# Nanobody variants against a CsbD family protein

The target is a CsbD family protein from Pseudomonadota.

Target sequence: MNADELKGKWQQLVGKLREQWSKLTDDDWQQVKGNKDQLVGKIKERYGVEKEEVEKQLRDFFNKNKDDHQ

Starting nanobody, numbered sequentially along the chain: EVQLVESGGGLVQPGRSLTLSCAASGFDVSLARMGWYRQAPGKQRELVAAIYDENTTYADSVKGRFTISRDNAKNSIYLQMNSLRPEDTALYYCAAILLGDEEIYWGQGTQVTVSS

Backbone model:
Amino acid sequence: MNADELKGKWQQLVGKLREQWSKLTDDDWQQVKGNKDQLVGKIKERYGVEKEEVEKQLRDFFNKNKDDHQ
Amino acid sequence: EVQLVESGGGLVQPGRSLTLSCAASGFDVSLARMGWYRQAPGKQRELVAAIYDENTTYADSVKGRFTISRDNAKNSIYLQMNSLRPEDTALYYCAAILLGDEEIYWGQGTQVTVSS
Repeated sequence: MNADELKGKWQQLVGKLREQWSKLTDDDWQQVKGNKDQLVGKIKERYGVEKEEVEKQLRDFFNKNKDDHQ
Repeated sequence: EVQLVESGGGLVQPGRSLTLSCAASGFDVSLARMGWYRQAPGKQRELVAAIYDENTTYADSVKGRFTISRDNAKNSIYLQMNSLRPEDTALYYCAAILLGDEEIYWGQGTQVTVSS
């Protein structure tokens, strides 16, 4: 298995994230850069929800998708 | 600034074990696909093991011998290498793909040499 194949599976998960939080712009995603506070902050800003709700939605998303297969 | 710092490489005899560590800074390992790659002289860099969320993947040549793990509190990943063989000799790299970035970030590598 090469790096491009694993990148493709990672990009599938990233695509689902973008679909669920579609109010985030391309610039918003570029500012996240793997930073949890940035991600939570951008979702809070675009959706007008409190941090605790954002964190719950993120936990729910990753639980729903943790069976993404190898 | 994104940094990946590997450690734990060395010279060991065949059949022995080593644990590699990769300390990450500038991002959260929980929001990245993390992996270990290796490159032997004259060969292409190859994926050894990868982890994202709770999913792990291994190259066929290391299955059952190597284990990747992640510690979010220490912002680090590890590679436990058991039953080492001469063909495992390589420069081992930590790698990351961050959520929101398409670039692959690389550490400088740690050398593992398996020889009698």

Every structure and binding effect described here is a computational prediction, not a measurement.

1. The binder substitutions F27N and I97Y raise a flag for a predicted affinity loss against the starting design, our initial template. In CDR1, F27 rests against target G34, whereas the smaller, polar N27 hydrogen-bonds to the backbone of target K33. In CDR3, Y97 adds target L6 to the K7 and W10 contacts of I97. The binder shifts, and although its L31 gains a backbone hydrogen bond to target G34, its D28 loses those to target G34 and K36, which may outweigh the gains.

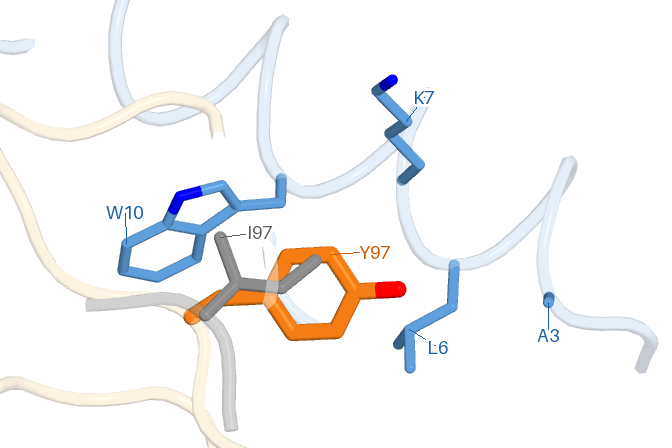
I97Y near target A3, L6, K7 and W10, with the old side chain in gray, the new one in orange and target residues in blue. These views use one predicted model apiece and draw its polar contacts as dashes; the discussion ignores those that don't recur across predictions.

2. The predicted effect of I97L with G100R on affinity is detrimental. Binder L97 trades target K7 for L6, and R100 leans on target Q30, which the glycine only grazes. Again the binder moves and its D28 loses both hydrogen bonds to the target backbone, while its F27 leaves target G34. Changes in CDR3 seem able to unsettle CDR1.

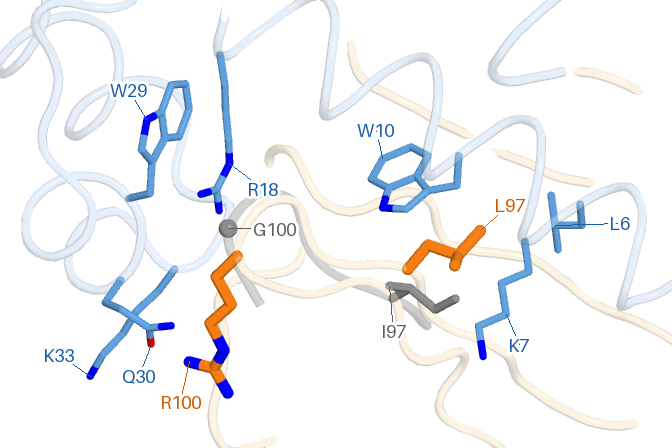
I97L and G100R with target L6, K7, W10, W29 and Q30.

3. Should F27Y and G100W be made, recognition of the target is expected to deteriorate sharply. The complex cannot be modelled reliably, so there are no new contacts to read. In the template, binder G100 lies close to target W29, Q30 and K33, where a tryptophan may not fit, but Y27 could also contribute.

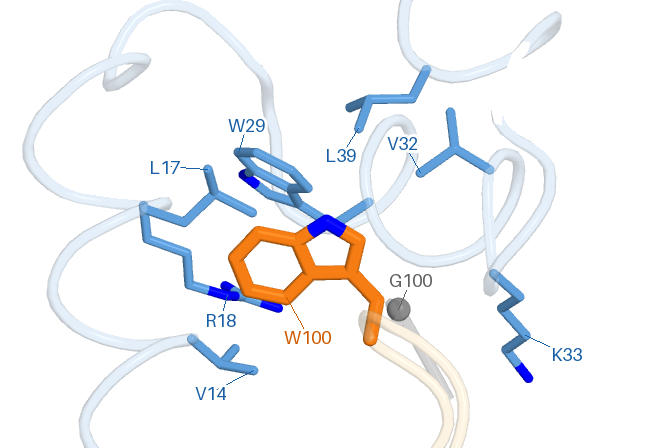
G100W among target V14, L17, R18, W29, V32 and K33.

4. I97V with G100L is flagged for a large predicted affinity loss. The shorter binder V97 exchanges target W10 for L6. Binder L100 reaches target V14, W29 and V32, while its neighbor L99 loses the latter two. The new leucine appears to compete for a hydrophobic patch that the loop already covers.

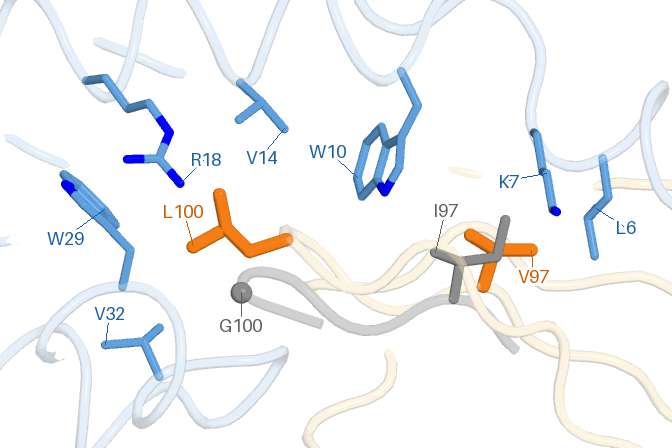
G100L and I97V with target L6, K7, W10, V14, W29 and V32.

5. For L99H with E102W, the computed effect on affinity is strongly detrimental. In the template, binder L99 nestles among target W10, V14, L17, W29 and V32 and forms backbone hydrogen bonds with target K33 and G34, while binder E102 only brushes target K7. No dependable binding arrangement emerges for the variant. A polar histidine plausibly suits that greasy pocket poorly, though its effect is not isolated.

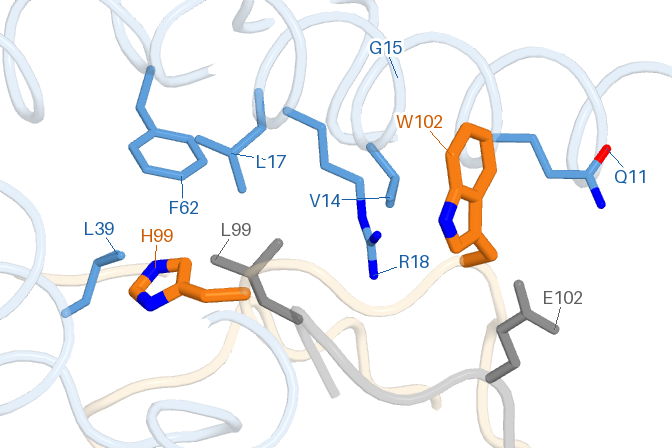
L99H and E102W near target Q11, V14, L17, R18 and L39.

6. With D28Y and D53Q in place, recognition is predicted to deteriorate greatly. The template's D28 hydrogen-bonds to the backbone of target G34 and K36, and its D53, in CDR2, touches target F62. The variant's placement on the target is too uncertain for contacts to explain the loss.

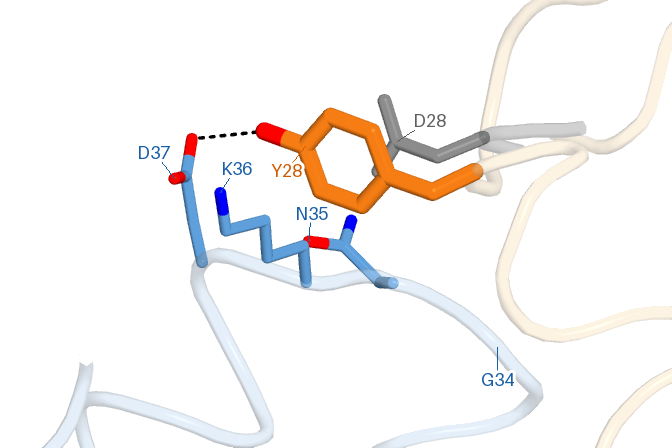
D28Y beside target G34, N35, K36 and D37.

7. The flag on R33T with G100L is a large predicted affinity loss. Binder R33 lays its long side chain against target L6 and W10, a reach that threonine probably cannot match. Leucine may also crowd the CDR3 loop, as in variant 4, but without a trustworthy model of the complex both ideas remain conjecture.

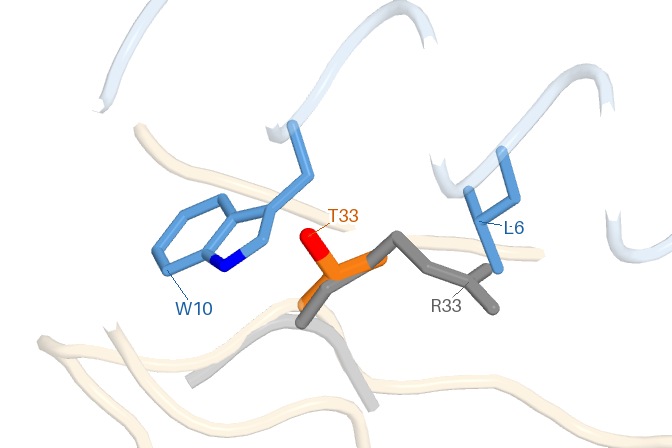
R33T with target L6 and W10.

8. The expected effect of T56V with G100S on affinity is strongly detrimental. Binder position 56 makes no lasting target contact with either side chain. S100 gains a backbone hydrogen bond to target Q30, but binder I97, L98 and L99 let go of target K7, G34 and W29, respectively. Since serine is small, the loop may depend on glycine's backbone freedom as well as its size, although an indirect effect of V56 is possible.

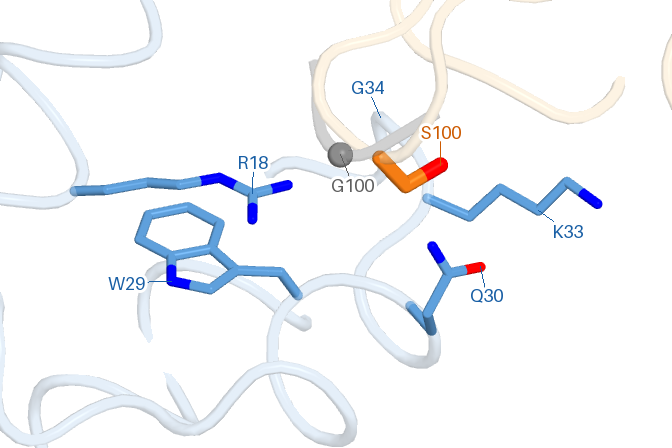
G100S near target R18, W29, Q30, K33 and G34.

9. Should T57A and G100R be made, modelled recognition deteriorates. Binder A57 keeps target L6 and swaps M1 for N2, while binder R100 settles against target W29 and Q30. The nanobody repositions, and its I97 and L98 lose target K7 and G34. Extra contact at position 100 again seems to come at its neighbors' expense, and the starting design remains the template.

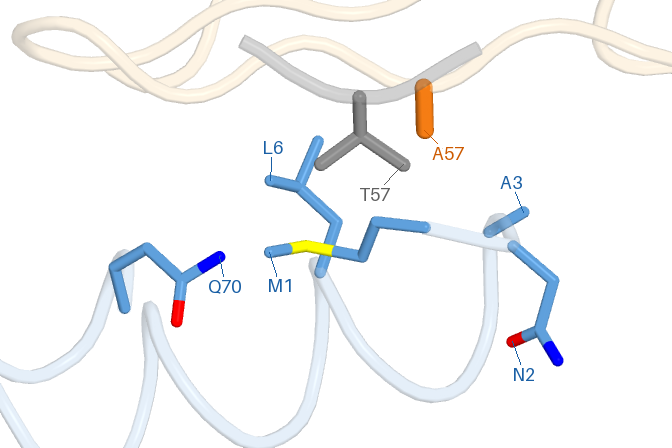
T57A with target M1, N2, A3 and L6.

10. F27W with T57N is flagged for a predicted affinity gain. Binder W27 rests on target G34 just as phenylalanine does, and N57 only skims target M1, where threonine contacts both M1 and L6. Elsewhere, binder D101 gains packing against target K33. These contacts do not readily explain the improvement, and neither substitution can take sole credit. Both carry forward into the new template.

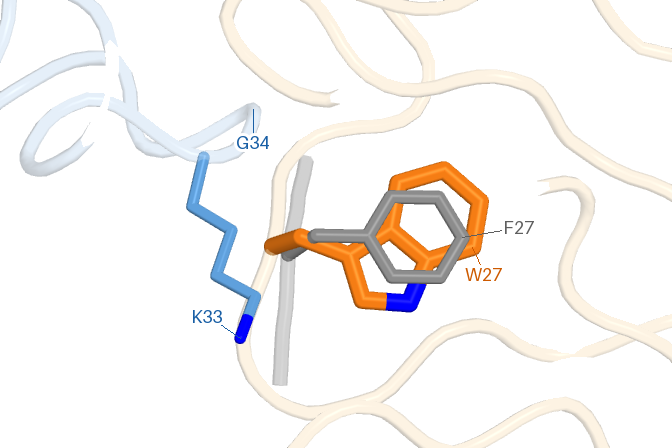
F27W beside target K33 and G34.

11. From G26S, essentially no effect on affinity is expected. Glycine and serine alike make only glancing contact with target N35, so this CDR1 position seems to sit at the rim, where a small polar group changes little. The template keeps G26.

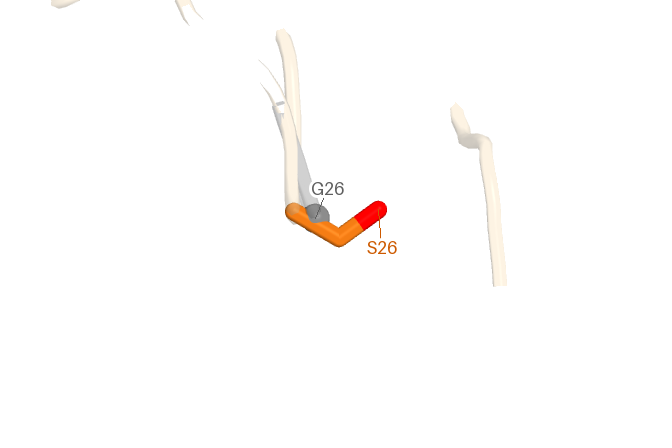
G26S, with no target residue close enough to be drawn.

12. If G100E and D101L are introduced, recognition is predicted to deteriorate sharply. Binder E100 forms a salt bridge with target R18 and presses against W29, while binder L101 retains the aspartate's contact with target K33. However, binder L99 loses its backbone hydrogen bond to that lysine, and binder I97 and L98 lose target L6 and G34. An attractive charge pair apparently cannot pay for a poorly seated loop.

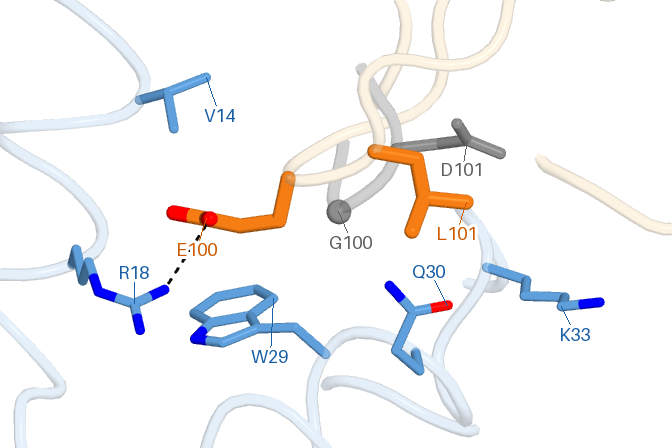
G100E and D101L with target V14, R18, W29, Q30 and K33.

13. R33W with L98Y draws a flag for a predicted affinity loss. Binder W33 adds target K7 to the arginine's L6 and W10 contacts, and Y98 meets target K33 and G34 as leucine does. Binder Y52 gains target L6 and K9, but binder I97 loses target L6 and W10, and framework L47 loses target M1. Either ring may be too bulky, though the contacts do not settle which.

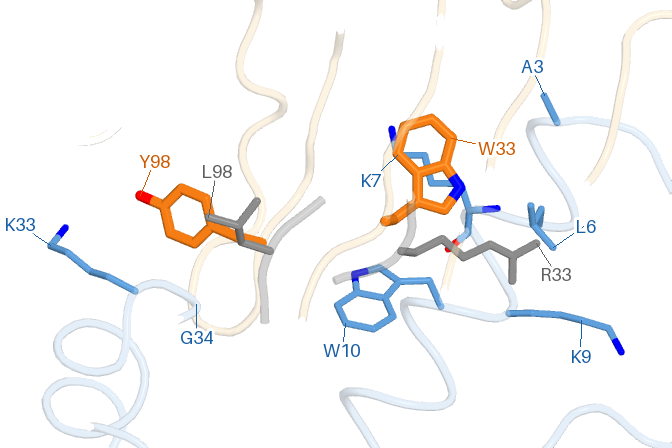
R33W and L98Y with target L6, K7, W10, K33 and G34.

14. The predicted effect of W27F with R33Y on affinity is beneficial. Binder position 27 returns to phenylalanine, still against target G34. Y33 covers target L6, K7 and W10, adding the lysine to what arginine reaches, and a flat ring plausibly suits this largely nonpolar helix face. Binder Y52 and I97 rearrange as in variant 13, while framework L47 gains target A3. With such similar contacts and different partner substitutions, the two variants do not establish that tyrosine beats tryptophan. This variant becomes the template.

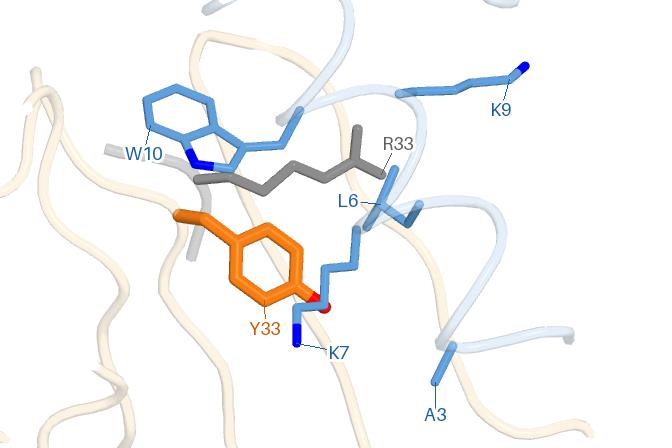
R33Y against target A3, L6, K7, K9 and W10.

15. Should I104E be made, recognition is expected to improve. The isoleucine in CDR3 hardly reaches target K7, whereas glutamate forms a salt bridge with it. Because this substitution comes alone, the gain belongs to it, most likely through pairing opposite charges without disturbing other contacts. E104 joins the template.

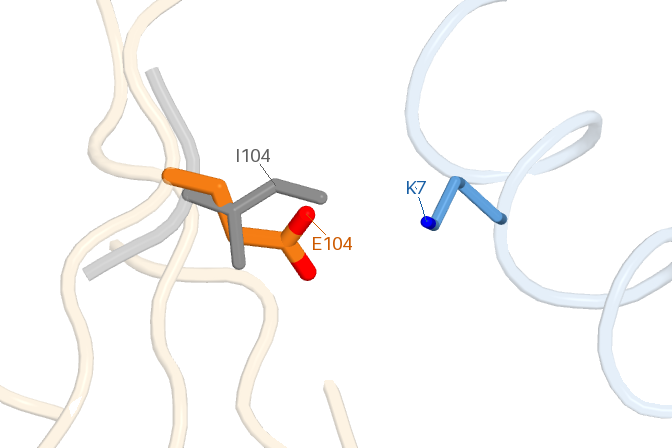
I104E with target K7.

16. The flag on N55R with G100F is a large computed affinity loss. Binder R55 engages target L6 more closely than asparagine does and hydrogen-bonds to the backbone of target K66, but brings a positive charge near target K9. Binder F100 contacts target V14, R18 and W29, while binder L99 loses target W29 and its backbone bond to K33. Both charge repulsion and loop displacement could contribute.

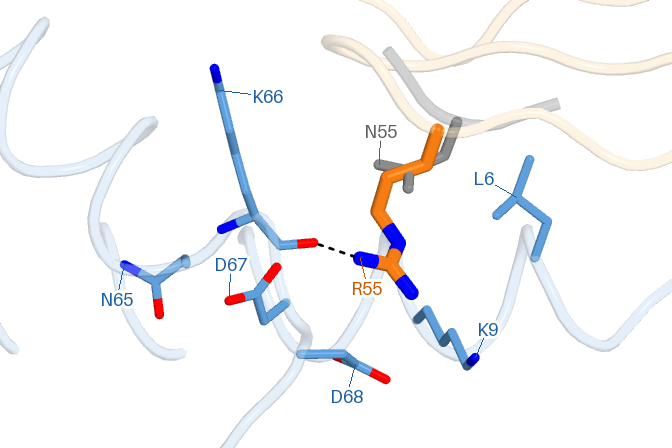
N55R near target L6, K9, K66 and D67.

17. For I97L with G100F, the modelled effect on affinity is strongly detrimental. Binder L97 keeps target K7 and adds W10, and F100 spreads over target W29, V32 and K33. Meanwhile binder L99 comes away from target V14 and W29. As in variant 4, a hydrophobic side chain at position 100 seems to dislodge the leucine next door.

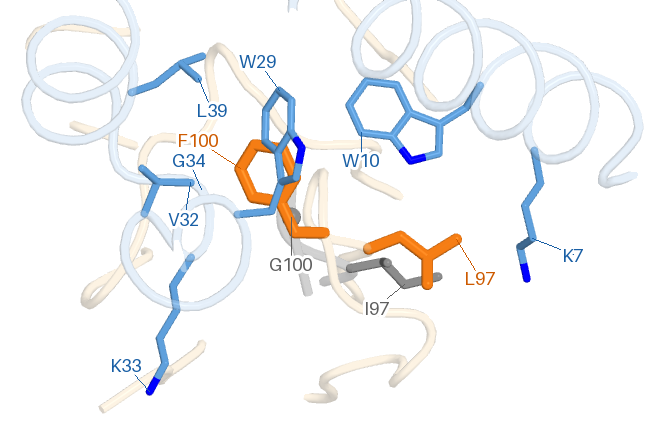
G100F and I97L with target K7, W10, W29, V32 and K33.

18. With N57S and L98D made, recognition is predicted to deteriorate greatly. In the current template, binder N57 hydrogen-bonds to the backbone of target M1 and N2 and lies against M1 and L6, while serine keeps only L6. Binder D98 still touches target K33 but forms no salt bridge. Binder L99 and G100 gain backbone hydrogen bonds to target R18, yet L99 loses target V14, W29 and its bond to K33. Damage in either loop could explain the result, and the template stands.

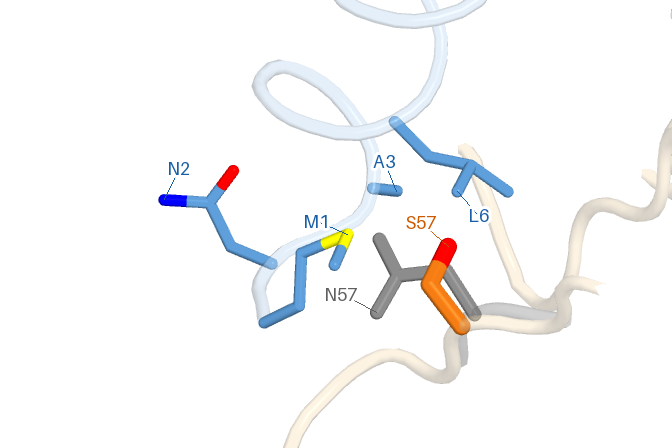
N57S with target M1, N2, A3 and L6.

The best design is variant 15, which differs from the start by R33Y, T57N and I104E. It is predicted to bind far better than the starting nanobody, and its interface is modelled with confidence.

Final sequence: EVQLVESGGGLVQPGRSLTLSCAASGFDVSLAYMGWYRQAPGKQRELVAAIYDENTNYADSVKGRFTISRDNAKNSIYLQMNSLRPEDTALYYCAAILLGDEEEYWGQGTQVTVSS

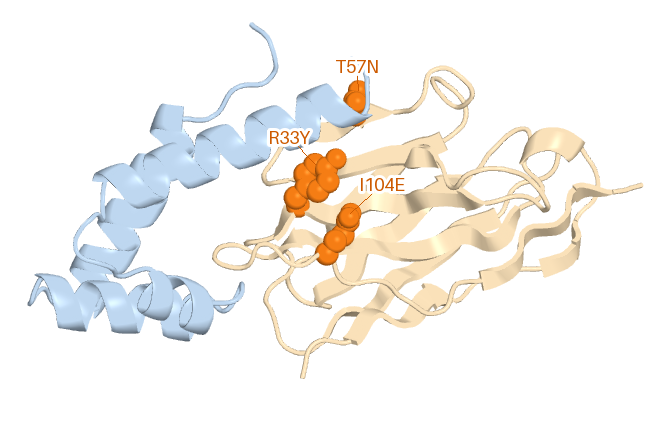
The whole final complex, with the target in pale blue, the binder in pale orange and the side chains that differ from the start as orange spheres.

Against this target, the predictions favor a hydrophobic anchor at binder position 99, where leucine sits among target W10, V14, L17 and W29 while its backbone pairs with target K33 and G34. They favor keeping binder I97, L98 and especially G100 around it. Every variant replacing that glycine fares worse, although each also carries a second substitution. In CDR1, F27 and L31 provide nonpolar cover for target G34, and D28 hydrogen-bonds to the backbone of the same target loop.

Along the target's first helix, the favored design has aromatic side chains, binder Y33 and Y52, over target L6 and W10, and an acid at binder position 104 facing target K7, the only gain traced to a single substitution. At the edges, polar binder N57 holds the target's N-terminal backbone, and binder E54 pairs with target K66. The predictions argue against polar replacements at binder positions 98 and 99, positive charge near target K9, and any new contact that costs binder D28 its hydrogen bonds or pulls binder L99 from its pocket.